# Reading a nanobody interface on a Dabb family protein

The surface this nanobody covers runs from a helix, through a loop, onto the strands of its target, a Dabb family protein from Propionibacteriaceae. All structures and outcomes here come from computation, and no affinity has been measured.

Target sequence: MIKHIVAWTFSDGIESEGATVTKSDAGRRVIELLSACADLPGVTAFKLTRPQEGLEASFDLLLESEFTDVDALRAYASHPLHQRAGAFIATVKTGRWAFDYEL

Starting nanobody: QVQLQESGGGLVQAGGSLRLSCAASGGTVSDYAMGWFRQAPGKEREFVAASTSGLGLKYYADSVRGRFTISRDNAKNTVYLEMNSLKPEDTAVYYCAADRDPAWLSRRERSYDFWGQGTQVTVSS

Co-folded model of the target and the binder:
Amino acid sequence: MIKHIVAWTFSDGIESEGATVTKSDAGRRVIELLSACADLPGVTAFKLTRPQEGLEASFDLLLESEFTDVDALRAYASHPLHQRAGAFIATVKTGRWAFDYEL
Amino acid sequence: QVQLQESGGGLVQAGGSLRLSCAASGGTVSDYAMGWFRQAPGKEREFVAASTSGLGLKYYADSVRGRFTISRDNAKNTVYLEMNSLKPEDTAVYYCAADRDPAWLSRRERSYDFWGQGTQVTVSS
């Protein structure tokens, strides 16, 4: 079992996909694109979280996910649905942090 | 603590349909991620379906995808499993389960904190 944790920060007011994208709009679009990946083979758990009112948050979006093994994680990362999410994220992100560990 | 009670099980012929209900009390289904599991005689309990609150993300086991549908009725504080095109292999005790993290979509049994007593589904050939 592999735990895959990713956090992002997003730009505010950046041009993306023919429109000006706020930080909040970027988060919503990323959630939509990544949610399409939640049911890919070997994904065993999945959670996307945005900052919550009244709670400290250093990131704009947090992904917590679990995979059957490293090969499943690698297949997920290279899947066309994930590549589409990655392409959009690349246009709006200002930072990305990842941490993987075995369960 | 939330308590879960399954109902709607029974005997059905192959190709038939059943709708299972999971009524919650002592808690609100929208505060939980909800799942369905099943255990056939002589087998380990296996994942069937799950749904998160909020985003409404769903998992299905490959063996039931396209035939089973998980849904929620928050007004009735109830979660459903609609089972269509039933096969003898679907014969099992079906369990409803709740995870206190409403956004955590999981296929893993140990992610679920609260469990119902189960309802028997028997599919005859």

Numbering is sequential along each chain, with no antibody scheme applied. Initially, the binder's CDR2 meets the target's helix residues I31, S35 and A38 and the following loop, including D39. CDR3 lies along the target strand around T44 to K47 and also reaches M1, E64 and E66. Each design makes one binder substitution in the best design so far and is compared with it.

## Design 1: D101Y

Is D101Y predicted to leave binding intact?

Result: No, predicted binding is severely impaired. D101 in CDR3 packs against target K47 and forms a salt bridge with it, whereas the tyrosine variant finds no reliable placement. A bulky, neutral ring probably cannot replace that compact charge pair. D101 stays.

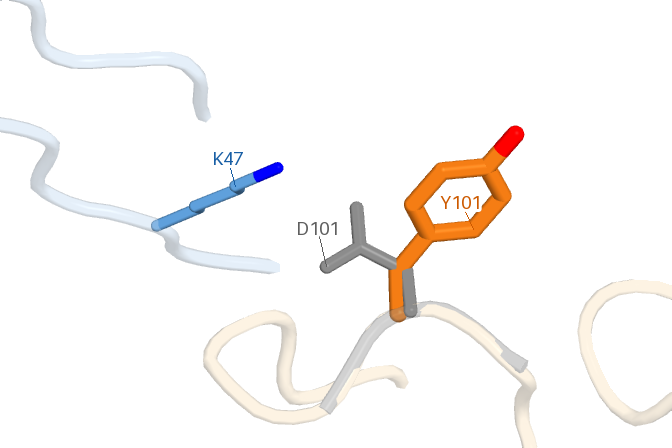
D101Y laid onto the earlier pose near target K47, with the old side chain gray, the new one orange and target residues blue. Only one of the repeated predictions is pictured each time, with dashes for its possible hydrogen bonds; the text counts only contacts that most of the models share.

## Design 2: R107K

Evaluate the effect of R107K on predicted affinity.

Result: Predicted affinity increases, and K107 is carried forward. In CDR3, arginine forms a salt bridge with target D39, rests against T44 and hydrogen-bonds to the backbones of V43 and T44. Lysine keeps only the hydrogen bonds here. The salt bridge appears dispensable, though the contacts do not explain the gain.

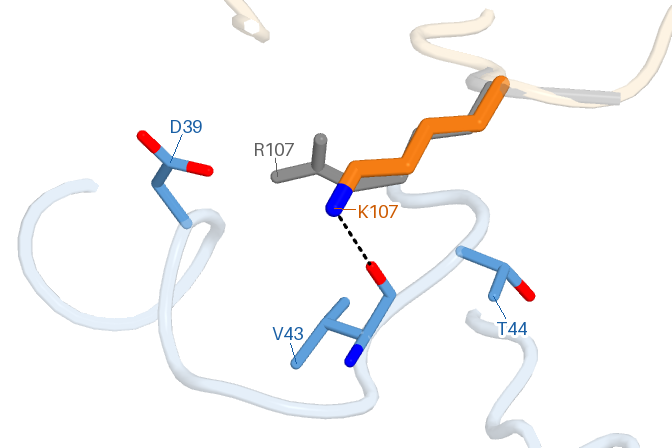
R107K beside target D39, V43 and T44.

## Design 3: W104D

Before W104D is ordered, is it expected to hurt binding?

Result: Yes, predicted binding suffers greatly. This CDR3 tryptophan spreads across target A45, K47, E64 and E66; with aspartate, no dependable complex emerges. Removing a broad ring and placing negative charge near glutamates are both plausible causes. W104 stays.

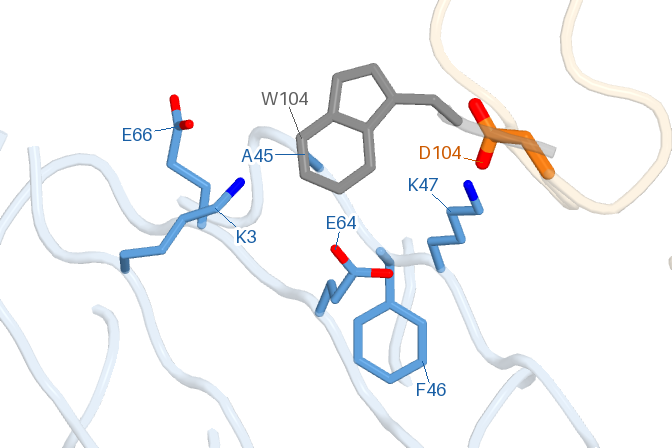
W104D amid target K3, A45, F46, K47, E64 and E66.

## Design 4: D99N

What is the expected affinity change for D99N?

Result: An increase is predicted, so N99 joins K107 in the best design so far. Neither residue at this CDR3 position touches the target consistently, so contacts offer no explanation. Removing the charge might help indirectly, through the loop's shape or electrostatics.

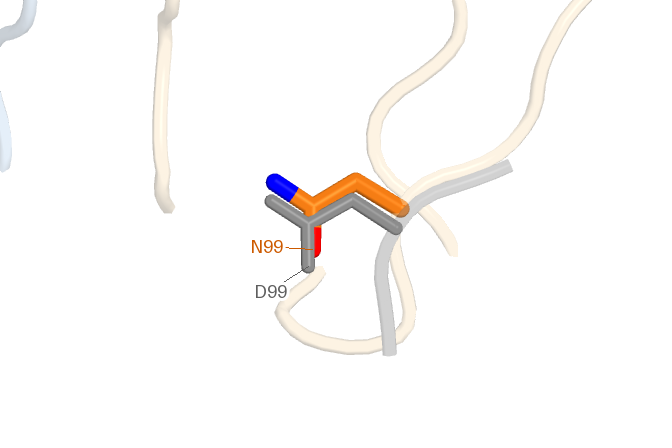
D99N, with no target residue close enough to be drawn.

## Design 5: L105M

Does L105M leave modelled binding intact?

Result: No, modelled binding is much weaker. Both residues make a backbone hydrogen bond from CDR3 to target F46, but leucine packs against F46 while methionine lies against A45. Binder L57 also loses its packing on F46, and binder Y59 its packing on T44. Leucine's branched shape seems to organize this nonpolar cluster, and it is retained.

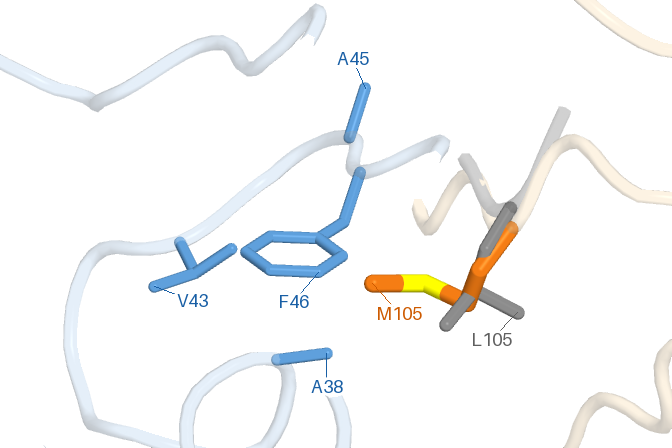
L105M near target A38, V43, A45 and F46.

## Design 6: Y59R

Evaluate how Y59R affects computed affinity.

Result: Computed affinity decreases, so Y59 stays for this comparison's next round. The CDR2 tyrosine covers target A38, D39 and V43 to A45, hydrogen-bonding to the A38 and A45 backbones. Arginine instead forms a salt bridge with D39 and bonds to the A38, L40 and V43 backbones.

Elsewhere, binder K107 loses its bond to V43, and binder R108 gains packing on T44 but loses its salt bridge with E66. The long, charged side chain may gain its contacts at CDR3's expense.

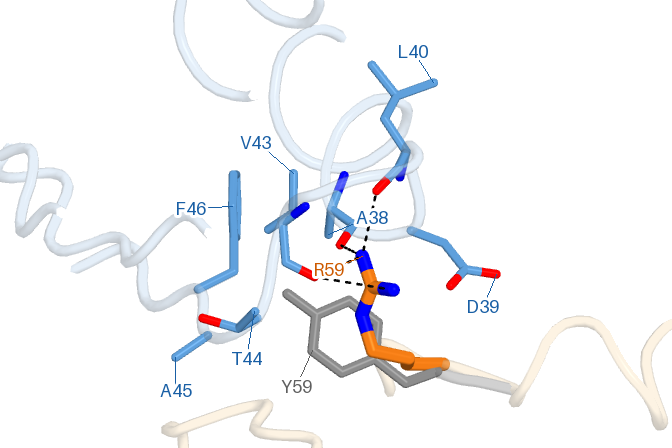
Y59R beside target A38, D39, L40 and V43 to F46.

## Design 7: D101E

Would ordering D101E mean accepting weaker predicted binding?

Result: Yes, much weaker. Glutamate preserves the salt bridge with target K47 but loses aspartate's packing against it. Together with D101Y, this suggests that length matters and a matching charge is not enough. D101 is kept.

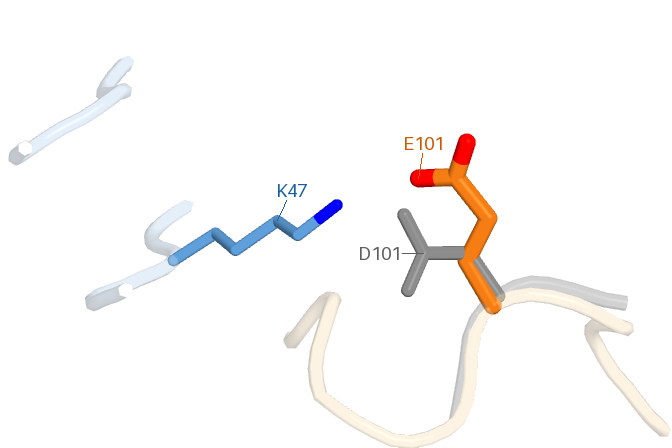
D101E next to target K47.

## Design 8: L55G

What affinity change is expected for L55G?

Result: A large predicted decrease. L55 in CDR2 rests on I31 of the target helix, and glycine makes no lasting contact. Losing that hydrophobic pairing probably costs the most, although glycine may also loosen the loop. L55 remains.

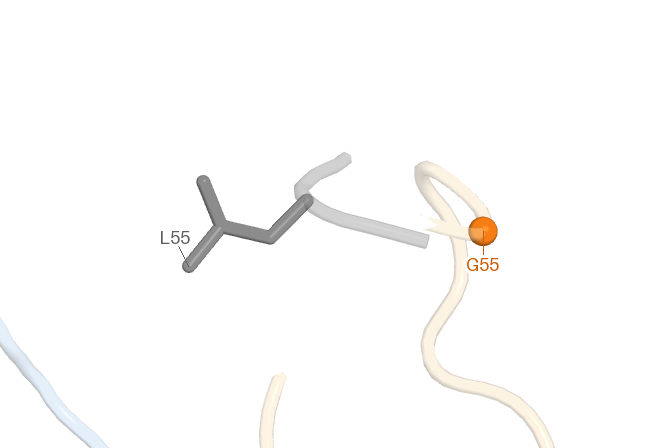
L55G, with the old binder laid onto the new pose and no target residue near enough to be drawn.

## Design 9: A103L

Is binding expected to survive A103L intact?

Result: No, predicted binding is impaired. Alanine and leucine at this CDR3 position both pack against target K47. The larger side chain finds no new partner and may crowd the site, so A103 stays.

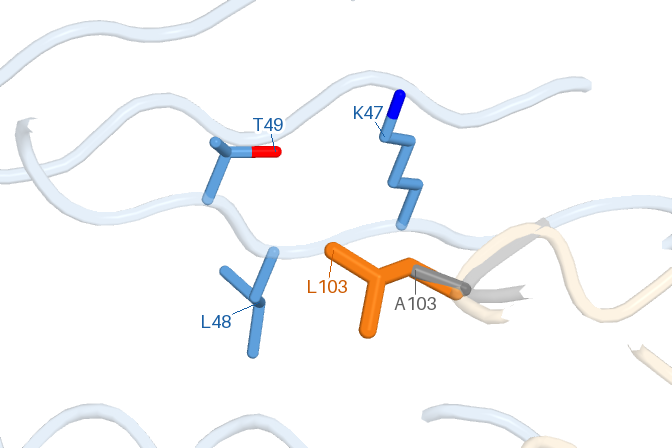
A103L near target K47, L48 and T49.

## Design 10: L57N

Evaluate the effect of L57N on modelled affinity.

Result: Modelled affinity decreases sharply. L57 in CDR2 packs against target S35 and F46, whereas asparagine only grazes S35. Binder L55 also comes away from I31. A polar amide seems a poor fit between helix and strand, and L57 is retained.

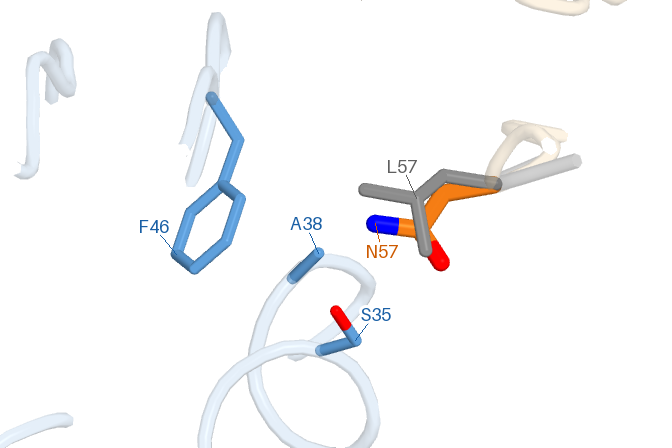
L57N beside target S35, A38 and F46.

## Design 11: L57Y

Before L57Y goes on the order sheet, is it predicted to hurt binding?

Result: Yes, predicted binding suffers badly. Leucine's fit against target S35 and F46 gives way to an uncertain placement of the binder. Tyrosine offers nonpolar surface, but its ring is probably too large or the wrong shape. L57 stays.

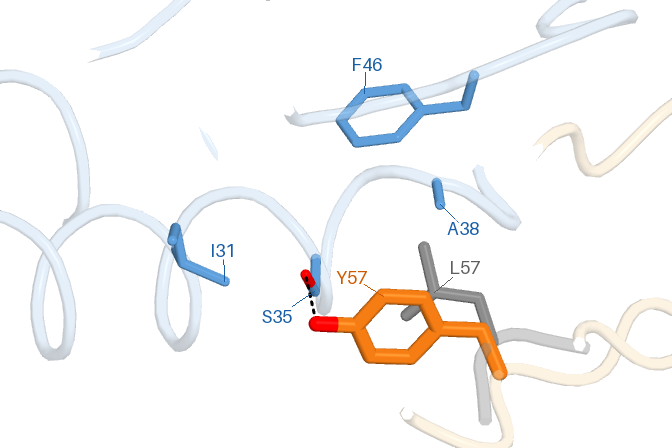
L57Y among target I31, S35, A38 and F46.

## Design 12: A103V

What is the expected affinity change for A103V?

Result: A large predicted decrease. Valine still packs against target K47, as alanine does, so the contacts do not explain it. Since leucine also does poorly, space may be tight, and valine's branch next to the backbone may be especially awkward. A103 is kept.

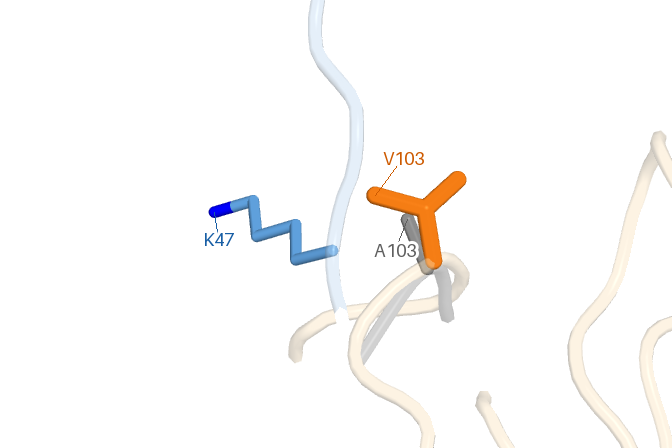
A103V next to target K47.

## Design 13: L57D

Does L57D leave predicted binding intact?

Result: No, it greatly impairs predicted binding. Leucine lies against target S35 and F46, but the aspartate variant has no trustworthy pose. Burying a charge beside phenylalanine is likely costly. With asparagine and tyrosine also disfavored, both shape and hydrophobicity appear to matter, and L57 remains.

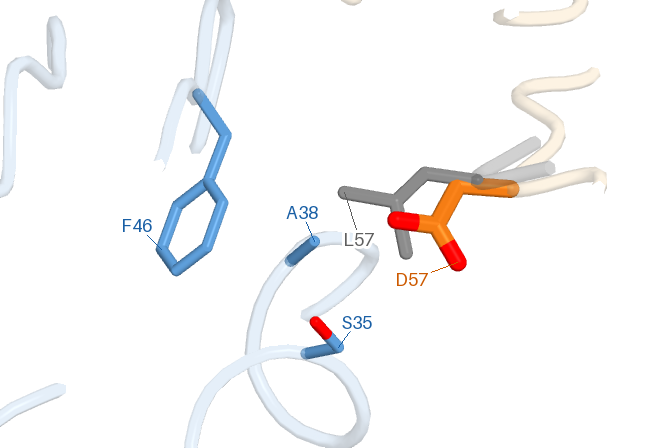
L57D near target S35, A38 and F46.

## Design 14: Y59T

Evaluate the effect of Y59T on predicted affinity.

Result: Predicted affinity increases, and T59 is carried forward with N99 and K107. Threonine gives up tyrosine's contacts with target A38 and V43 to A45, and both packs against and hydrogen-bonds to D39. The backbone of binder Y60, in the framework, gains a hydrogen bond to D39 too. A short polar side chain may let this segment approach the target loop without the disruption seen with arginine.

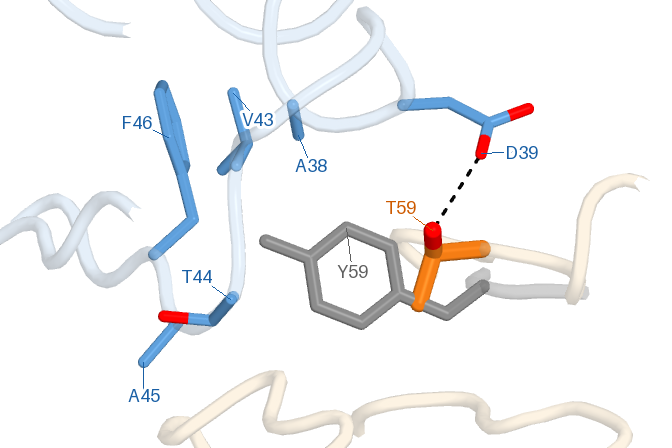
Y59T beside target A38, D39 and V43 to F46.

## Design 15: K107E

If K107E is ordered, is binding expected to suffer?

Result: Yes, predicted binding drops steeply. Lysine now packs against target T44, and glutamate preserves both that packing and the backbone bond to T44, but loses the hydrogen bond to V43. Glutamate cannot donate to a backbone carbonyl as lysine or arginine can, and it may also repel target D39. K107 stays.

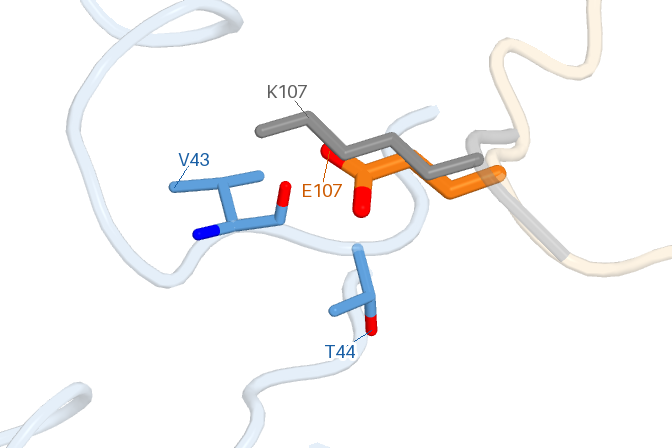
K107E near target V43 and T44.

## Design 16: S106N

What affinity change is expected for S106N?

Result: A predicted decrease. Serine and asparagine both merely brush target T44 and A45. However, binder L105 gains packing on A38 while binder W104 loses it on E66, suggesting that the larger residue nudges CDR3 out of its preferred position. S106 is retained.

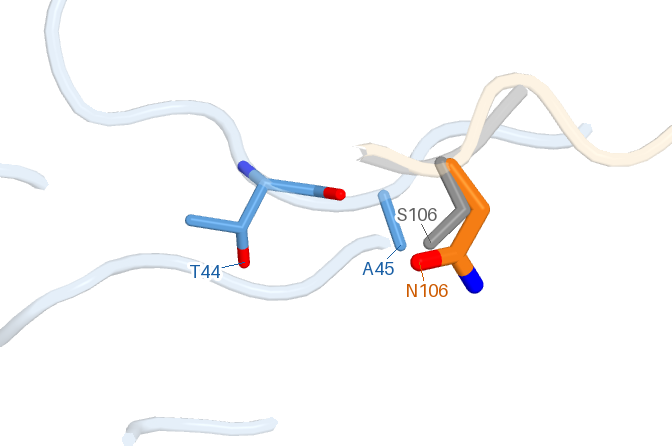
S106N beside target T44 and A45.

## Design 17: L105P

Is L105P expected to leave binding intact?

Result: No, predicted binding is severely impaired. Leucine packs against target F46 and bonds to its backbone, while the proline variant cannot be placed reliably. Proline lacks a backbone NH and restricts the loop, which probably disrupts that pairing. L105 stays.

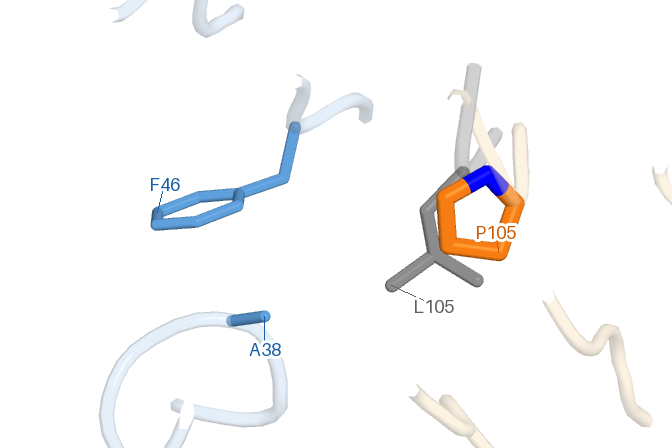
L105P laid onto the earlier pose near target A38 and F46.

## The resulting nanobody

The overall best design is Y59T/D99N/R107K. It has a confidently modelled interface and is predicted to bind far better than the starting nanobody.

Final sequence: QVQLQESGGGLVQAGGSLRLSCAASGGTVSDYAMGWFRQAPGKEREFVAASTSGLGLKTYADSVRGRFTISRDNAKNTVYLEMNSLKPEDTAVYYCAANRDPAWLSKRERSYDFWGQGTQVTVSS

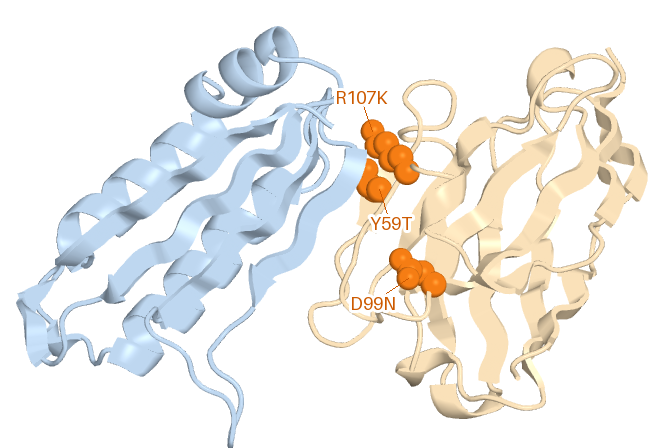
The whole final complex, with the target pale blue, the binder pale orange and the side chains at Y59T/D99N/R107K as orange spheres.

## What this target wants from a binder

The predictions favor closely fitted leucines on the target's nonpolar patch: binder L55 against I31, L57 against S35 and F46, and L105 against F46. Along the target strand, they favor backbone hydrogen bonds from binder positions 105 and 107, with the broad W104 ring covering A45 to K47, E64 and E66.

Polar contacts appear to need the right reach. Target K47 is best met by the short acid D101, the V43 backbone by K107, and D39 by the small polar T59 with the Y60 backbone. Binder R65 and R108 form salt bridges with target D39 and E66, respectively, but their importance is untested. Away from direct contact, neutral N99 is favored over aspartate.

The predictions argue against added bulk at binder positions 103 and 106, acids at 57, 104 and 107, glycine at 55, arginine at 59 and proline at 105. Even conservative substitutions such as D101E and L105M are strongly disfavored, so the models reward fit as well as matching chemistry.